# An antibody Fv against a Ner winged helix-turn-helix protein

The target is a Ner winged helix-turn-helix DNA-binding domain-containing protein from Rhodobacterales.

Target sequence: MLDQNRHKEIKRRLRECGTSITQIARDIGKDQSTVTIVSQGHRKSDPIQRAIAERLGTTAEALFPERYKEENG

Starting Fv: VH: QVQLVQSGSEVKKPGASVKVSCKASGYTFTDSIISWVRQAPGQGLEWMGWIFIYNGNTKYGNNLQGRVTVTTDTSTATAYMEVRSLTSDDTAVYYCARSGSKYTAVSMAVWGQGTLVTVSS VL: DVVMTQSPLSLPVTLGQPASISCRSSQSLSFLGRDNYLNWFQQRPGQSPRRLIYKASNRSSGVPDRFSGSGSGTTFTLKISRVEAEDVGIYYCMQDFHLSLTFGQGTKVEIK

The two are predicted to dock like this:
């Protein structure tokens, strides 16, 4: 599920924090393109989503809510 | 059904440690996130920390870092919270709560019954 | 840490009348103005907290429809449309948008 507005804002906020998708990819041992496609919405990955959210000071659930379903449905 | 059952009340002296257990049932323990929350008598709720069980990642409340350790035993589906170097300010009811999972994002929908820890000389 | 501020801290209510509790956060609880990660809990005397509302406006399973939540950004409200005797207790807001979870101070609801 593509979300270019979210991806753009993620990149902007990472820059404000002094980091980037490229740096996150290095930190967690993934290709930059892999982290990018998760941020864009082409792919789901709990570890990558949590790594992005952690750098932004939030939760993966709040940043990528469509990738986490509610309990007790 | 999801259920969290905590260990019984404890009385401790200042300087001692306490370890509270929280046994989970009705869901996949290893996919979950457990939070610990305490409540001093007549006071509000204070989040102590969480553990993301399948990878062991933890985060603690700012005022508690260094004295609190959360751990798990996956063979018994039990989370533990330990507070070291107890003072009378640590007297509280301690709760565990399920804060979500790898697959779910609903914070603290299920709470344990609470464990009273009393610290007195 | 994100500071959560409740108002009022004490709320005497009349049975059958509406009641309202306010919660303000020191930082936004939303990304891009989307979902708002604000929860409401009820703690009846002698009991564990019970979640009433999640994501600002969603009632948890089994919560009566007289409870409703609203708000966005930094300002949120819990409403009880017609107070019942069983609604006595302490109500807390809590944010789960920022990594360190924080609660408001609590609002004690009691019957006049």
């Amino acid at each position: 599920m593509l979300d270019q507005n979210r991806h753009k804002e993620i990149k902007r906020r990472l820059r404000e924090c002094g980091t980037s998708i490229t740096q996150i990819a290095r930190d967690i041992g993934k290709d930059q393109s892999t982290v990018t496609i998760v941020s864009q919405g082409h792919r789901k990955s709990d570890p990558i989503q949590r790594a992005i959210a952690e750098r932004l000071g939030t939760t993966a659930e709040a940043l990528f809510p469509e990738r986490y379903k509610e309990e007790n449905g | 059904q999801v259920q969290l059952v905590q260990s019984g009340s404890e009385v401790k002296k200042p300087g001692a440690s306490v370890k509270v257990s929280c046994k989970a049932s009705g869901y996949t323990f290893t996919d979950s996130i457990i939070s610990w929350v305490r409540q001093a008598p007549g006071q509000g709720l204070e989040w102590m920390g969480w553990i993301f069980i399948y990878n062991g990642n933890t985060k603690y409340g700012n005022n508690l870092q260094g004295r609190v350790t959360v751990t798990t035993d996956t063979s018994t589906a039990t989370a533990y919270m330990e507070v070291r170097s107890l003072t009378s300010d640590d007297t509280a009811v301690y709760y565990c709560a399920r804060s979500g999972s790898k697959y779910t994002a609903v914070s603290m929908a299920v709470w344990g019954q609470g464990t009273l820890v009393t610290v007195s000389s | 840490d994100v500071v959560m501020t409740q108002s009022p801290l004490s709320l005497p209510v009349t049975l059958g009348q509406p009641a309202s509790i306010s919660c303000r956060s020191s930082q936004s609880l939303s990304f891009l103005g989307r979902d708002n990660y604000l929860n409401w809990f009820q703690q009846r005397p002698g009991q564990s907290p019970r979640r009433l509302i999640y994501k600002a406006s969603n009632r948890s399973s089994g919560v009566p429809d007289r409870f409703s939540g609203s708000g966005s950004g930094t300002t949120f409200t819990l409403k009880i449309s017609r107070v019942e005797a069983e609604d006595v207790g302490i109500y807390y807001c809590m944010q789960d948008f920022h990594l360190s979870l924080t609660f408001g101070q609590g609002t004690k609801v009691e019957i006049k």

Every structure and binding outcome here comes from prediction, and none from measurement. Numbering runs sequentially along each chain. Antibody residues carry VH or VL, and all others belong to the target.

The site spans the N-terminal helix around Arg6, a helix bearing Asp46 and Arg50, and the stretch from Gly57 into the C-terminal tail. In the starting design, our first lead, CDR-L1 covers the N-terminal helix and CDR-L3 lies along Gly57 to Ala62. CDR-H2 meets Asp46 and Arg50, while CDR-H3 pairs with the Lys69 backbone.

## Candidate 1

By the model's reckoning, the VH Lys102Arg, VH Tyr103Gly variant is a far weaker binder than the current lead. In CDR-H3, VH Lys102 only grazes Arg50 and Tyr68, and VH Tyr103 makes a main-chain hydrogen bond with Lys69. Glycine could keep that bond, so the contacts do not explain why the variant has no reliable pose.

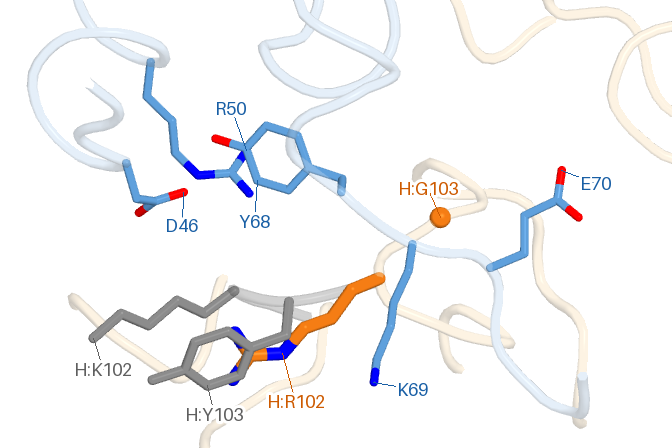
VH Lys102Arg and VH Tyr103Gly near Arg50, Tyr68 and Lys69, with old side chains gray, new ones orange and target residues blue. In every panel, a dashed line is a polar contact in that particular model; only those that persist from model to model count as bonds in the text.

## Candidate 2

VL Leu32Arg with VL Leu99Trp appears highly detrimental to predicted binding. VL Leu32 rests against Arg6 and Glu9, and VL Leu99 fits along Gly57 to Thr59, bonding to the Gly57 backbone. No convincing complex emerges, perhaps because both replacements are too large for these spots.

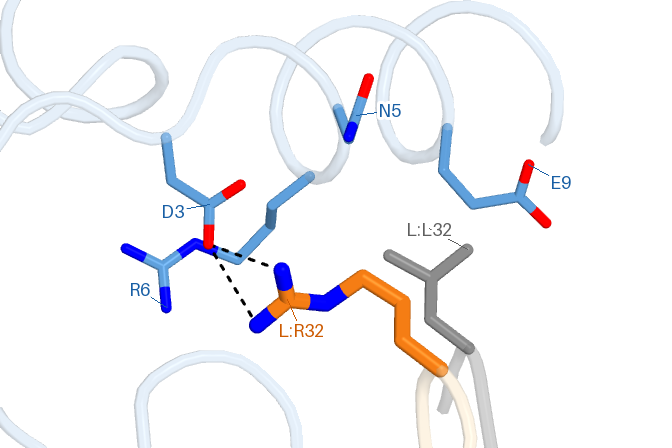
VL Leu32Arg beside Asp3, Asn5, Arg6 and Glu9.

## Candidate 3

My guess from the prediction is that VL Leu32Lys with VL Phe97Asn greatly weakens binding. VL Phe97 in CDR-L3 covers Thr58 and Ala62, so two hydrophobic contact residues turn polar at once. Either loss could be why the Fv cannot be placed with confidence.

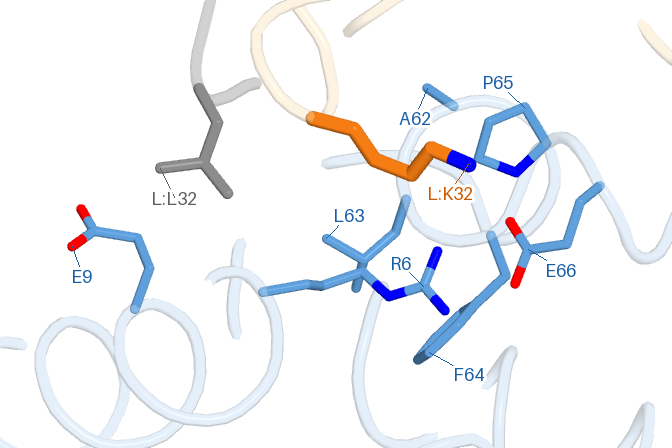
VL Leu32Lys with Arg6, Glu9 and Ala62 to Glu66.

## Candidate 4

Upon VH Ser101Asn, VL Leu32Val and VL Tyr37Leu, the modelled complex forms far less readily, and its pose is uncertain. VH Ser101 merely brushes Glu61, so I suspect CDR-L1. Valine shortens the reach toward Arg6 and Glu9, and leucine removes the ring lying on Ala62.

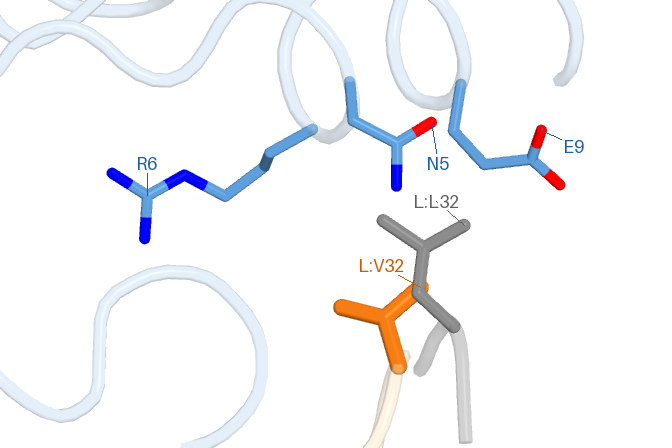
VL Leu32Val next to Asn5, Arg6 and Glu9.

## Candidate 5

The predicted outcome of VL Leu32Thr with VL Arg34Ala is a large loss of binding, with no dependable pose. Threonine offers Arg6 and Glu9 less nonpolar surface. Alanine relieves the repulsion between VL Arg34 and Arg6 but gives up a salt bridge to Asp3. VL Leu32 is common to the last four candidates, though never changed alone.

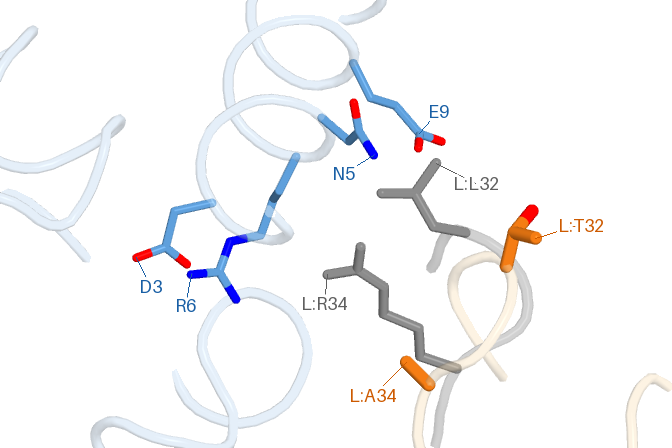
VL Leu32Thr and VL Arg34Ala facing Asp3, Asn5, Arg6 and Glu9.

## Candidate 6

What VH Lys102Arg with VL Tyr37Trp does to predicted binding is strengthen it. VH Arg102 makes a backbone hydrogen bond to Arg50, which the lysine hardly reached. The tryptophan covers Glu61 as well as Ala62, suggesting that this helix has room for a broader ring. Either may contribute, and both carry forward in the new lead.

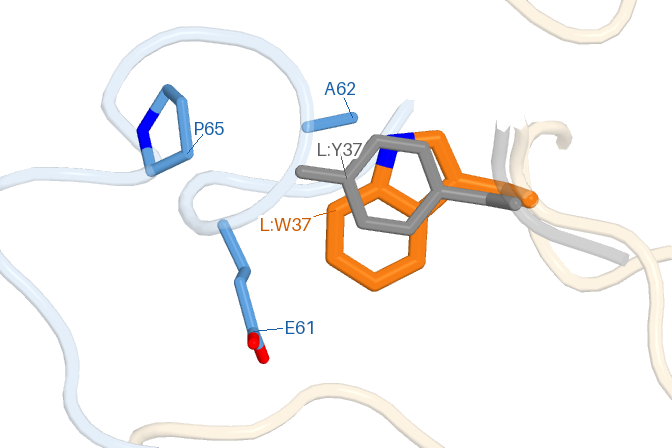
VL Tyr37Trp beside Glu61, Ala62 and Pro65.

## Candidate 7

The model rates the VH Thr104Ser, VL Trp37Tyr variant a far weaker binder than the current lead, with no trustworthy pose. VH Thr104 leans on Glu70, and serine lacks its methyl group. The reversion removes the indole spanning Glu61 and Ala62, but tyrosine served in the starting design, so the serine may share the blame.

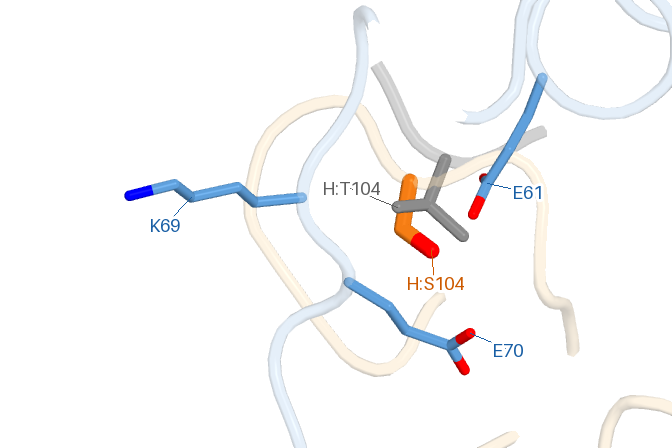
VH Thr104Ser near Glu61, Lys69 and Glu70.

## Candidate 8

VH Tyr103Phe with VL Phe31Glu appears very damaging to modelled binding, and no clear pose results. Phenylalanine should preserve the ring that VH Tyr103 now sets against Tyr68. The likelier cause is VL Phe31, which nestles among Leu63 and the aliphatic stems of Arg6, Glu9 and Arg13. Glutamate would put a partly buried charge beside Glu9.

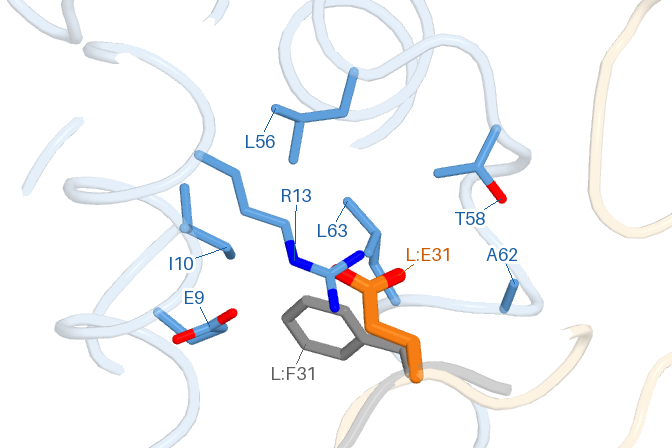
VL Phe31Glu among Glu9, Ile10, Arg13 and Leu63.

## Candidate 9

Going by the model, my guess is that VH Ser101Asp, VH Tyr103Ile and VL Ser61Thr together weaken binding. The isoleucine trades packing on Tyr68 for Lys69, while the aspartate and threonine only skim the tail. The salt bridge from VH Arg98 to Glu71 also disappears, and these light contacts apparently do not compensate.

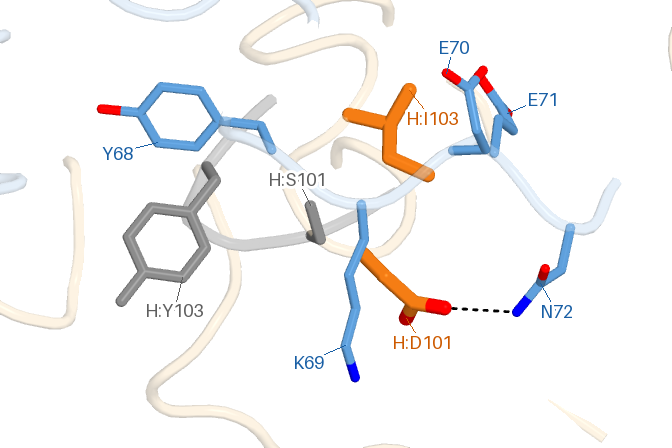
VH Tyr103Ile and VH Ser101Asp along Tyr68 to Asn72.

## Candidate 10

Upon VL Phe31Asn and VL Asp35Glu, the complex is predicted to form much less readily, with no settled pose. VL Asp35 scarcely reaches Pro65, and glutamate keeps its charge. Suspicion again falls on VL Phe31, since even a neutral polar residue would leave the patch around Leu63 poorly covered.

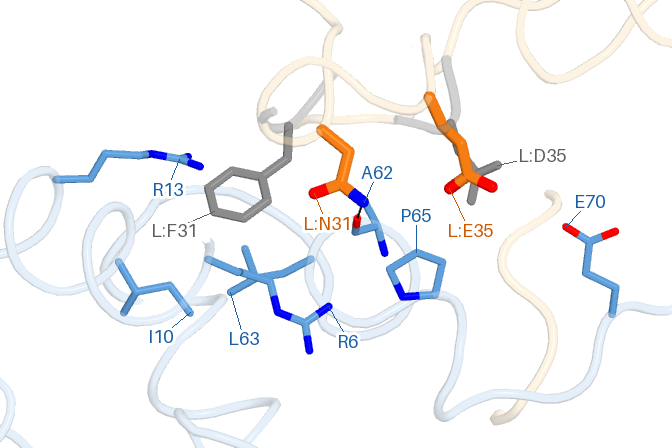
VL Phe31Asn and VL Asp35Glu with Arg6, Arg13, Leu63 and Pro65.

## Candidate 11

The computed outcome of VH Tyr103Gly with VH Val106Phe is a gain in binding. The glycine gives up packing on Tyr68 but pairs with the Lys69 backbone, and the phenylalanine reaches Thr59, where valine had no lasting contact. VH Tyr54 regains a hydrogen bond to Asp46, although the VH Arg98 bridge to Glu71 goes. This becomes the current lead. It contains both substitutions of candidate 1, so their effect evidently depends on the surrounding residues.

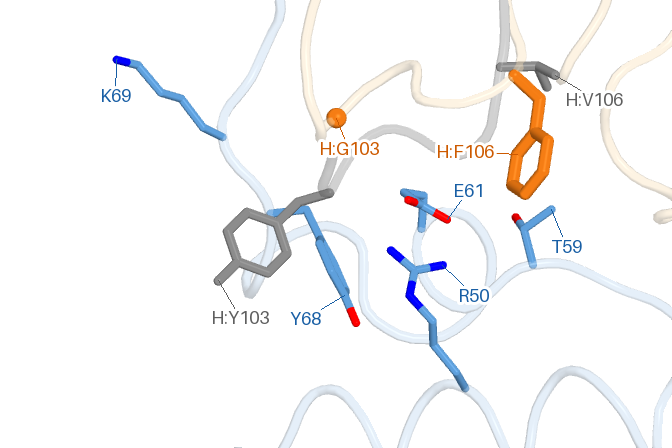
VH Tyr103Gly and VH Val106Phe with Thr59, Glu61, Tyr68 and Lys69.

## Candidate 12

What VL Phe31Ser with VL Tyr54Leu does to modelled binding is weaken it severely, leaving no credible pose. VL Tyr54 is a framework residue resting on Glu71, and its loss may matter. Still, this is another polar replacement of VL Phe31 with the same result, which points to a need for that ring.

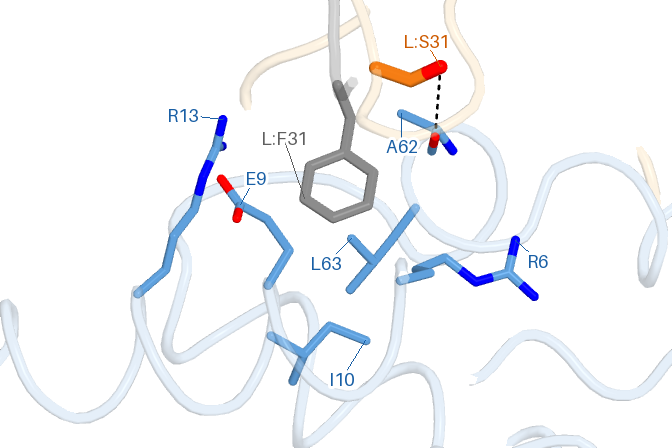
VL Phe31Ser amid Arg6, Glu9, Arg13 and Leu63.

## Candidate 13

By the model's reckoning, the VH Gly103Tyr, VL Phe97Ile variant binds more weakly than the current lead. The tyrosine lies against Lys69 and Glu70 but loses the main-chain bond. The isoleucine keeps the backbone bond to Thr58 and the contact with Ala62, yet no longer packs against Thr58. A new contact between VL Arg34 and Pro65 seems too little to offset this.

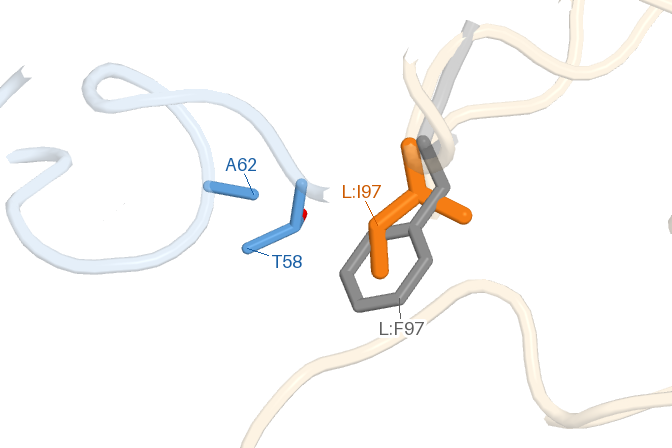
VL Phe97Ile beside Thr58 and Ala62.

## Candidate 14

The combination of VH Tyr54Leu, VL Tyr54Phe and VL Phe97Leu appears strongly detrimental to predicted binding. VH Leu54 has no hydroxyl to offer Asp46, and VL Phe54 moves from Glu71 to Gly73. VL Leu97 retains only its backbone bond to Thr58, again suggesting that an aliphatic group cannot cover what the ring does. The pose shifts, and VL Leu99 leaves Glu54.

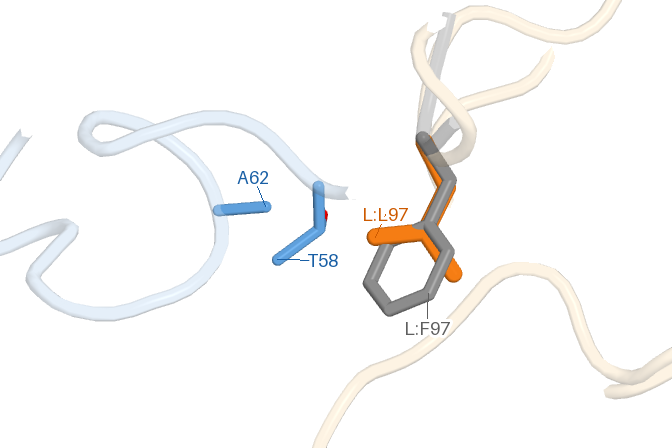
VL Phe97Leu next to Thr58 and Ala62.

## Candidate 15

My reading of the prediction is that VH Asp31Lys, VH Phe52Arg and VH Gly103Ser together strengthen binding. In CDR-H2, VH Arg52 still lies along Arg50 and adds a salt bridge to Glu61, which plausibly outweighs the repulsion between the arginines. VH Ser103 moves the main-chain pairing from Lys69 to Tyr68. VH residue 31 has no stable contact before or after. All three carry forward in the new lead.

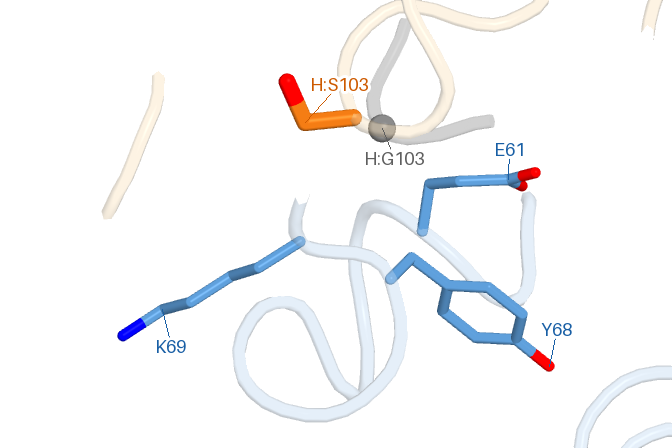
VH Gly103Ser with Glu61, Tyr68 and Lys69.

## Candidate 16

Upon VH Arg102Lys and VL Arg34Gly, the modelled complex forms about as readily as before. VH Arg102 by now hydrogen-bonds with Arg67, Lys69 and Glu70. Lysine loses those bonds but stays on Tyr68 and bridges to Glu71, while VH Ser103 picks up Glu70. The glycine sheds both the attraction to Asp3 and the repulsion from Arg6. These trades seem to cancel, and the current lead stands.

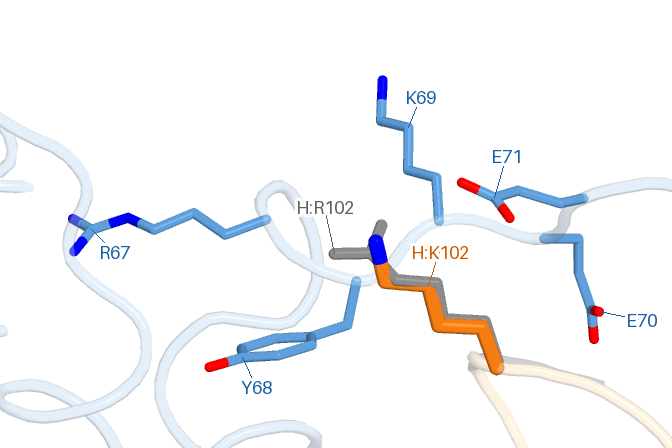
VH Arg102Lys along Arg67 to Glu71.

## Candidate 17

The expected outcome of VH Arg52Val, VH Tyr54Trp and VH Ser103Asp is a large loss of binding, without a reliable pose. Valine cannot bridge to Glu61, tryptophan removes the hydroxyl facing Asp46, and aspartate brings negative charge near an acidic tail. Any of these could be responsible.

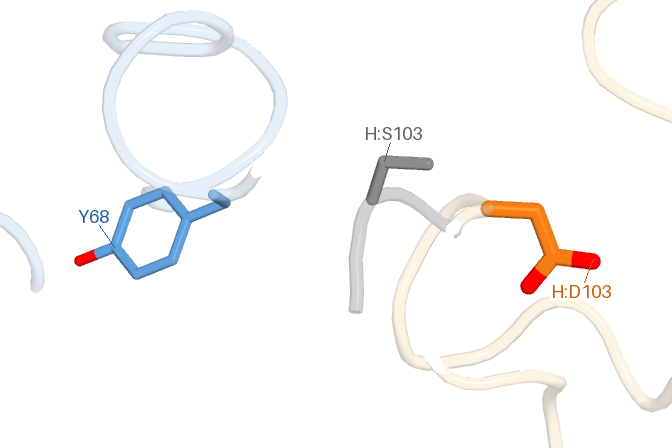
VH Ser103Asp beside Tyr68.

## Candidate 18

What VH Arg52Lys, VH Phe106Ala and VL His98Tyr do to predicted binding is weaken it sharply. The lysine keeps the repulsion from Arg50 without the packing or the Glu61 bridge, so positive charge alone seems insufficient. The alanine loses Thr59, and the tyrosine only grazes Gly57, where histidine sat snugly. Renewed contacts between VL Leu99 and Gly57 do not rescue the variant.

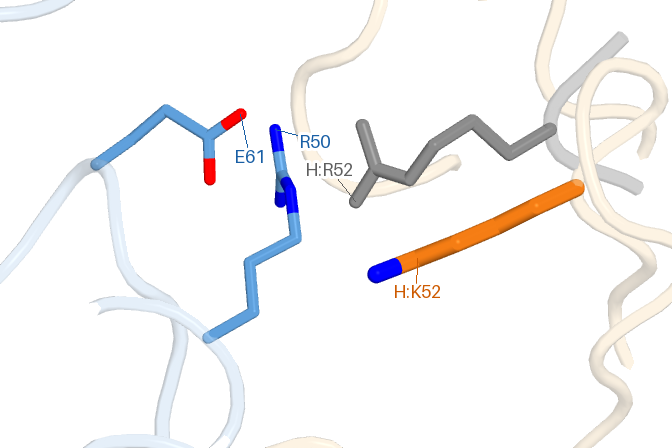
VH Arg52Lys with Arg50 and Glu61.

## What the target wants from a binder

The best design is candidate 15, with a confidently modelled interface and far better predicted binding than the start. It carries VH Asp31Lys, VH Phe52Arg, VH Lys102Arg, VH Tyr103Ser, VH Val106Phe and VL Tyr37Trp.

Final Fv: VH: QVQLVQSGSEVKKPGASVKVSCKASGYTFTKSIISWVRQAPGQGLEWMGWIRIYNGNTKYGNNLQGRVTVTTDTSTATAYMEVRSLTSDDTAVYYCARSGSRSTAFSMAVWGQGTLVTVSS VL: DVVMTQSPLSLPVTLGQPASISCRSSQSLSFLGRDNWLNWFQQRPGQSPRRLIYKASNRSSGVPDRFSGSGSGTTFTLKISRVEAEDVGIYYCMQDFHLSLTFGQGTKVEIK

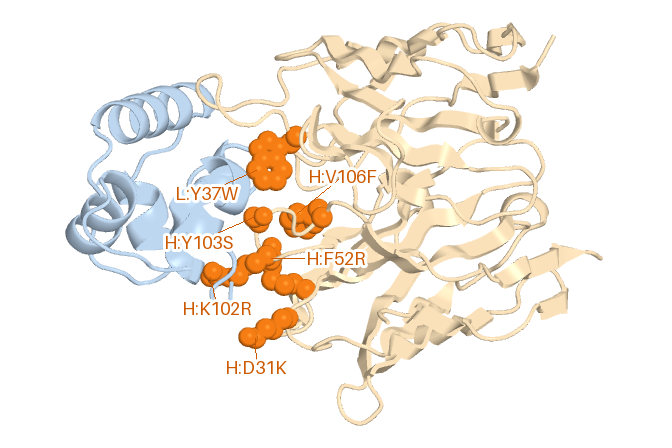
The final complex, with the target pale blue, the Fv pale orange and side chains that differ from the start as orange spheres.

No substitution was tested alone, so preferences at single positions are inferences. On the light chain, the predictions favor hydrophobic cover. VL Phe31 and VL Leu32 lie against the N-terminal helix, VL Trp37 over Glu61 and Ala62, and VL Phe97 over Thr58 and Ala62. VL Leu99 completes the patch at Glu54 and Thr59.

On the heavy chain, they favor VH Arg52 reaching Glu61, the VH Tyr54 hydroxyl facing Asp46, and a ring at VH 106 against Thr59. The tail suits a long basic residue at VH 102 and a small, uncharged one at VH 103 that pairs main chain to main chain.

The predictions argue against polar residues at VL 31, charged or shorter ones at VL 32, nonaromatic ones at VL 97, and lysine or valine at VH 52. Although this site is rich in charged residues, much of the modelled grip comes from their nonpolar stems and the backbone, so packing should not be traded for charge alone.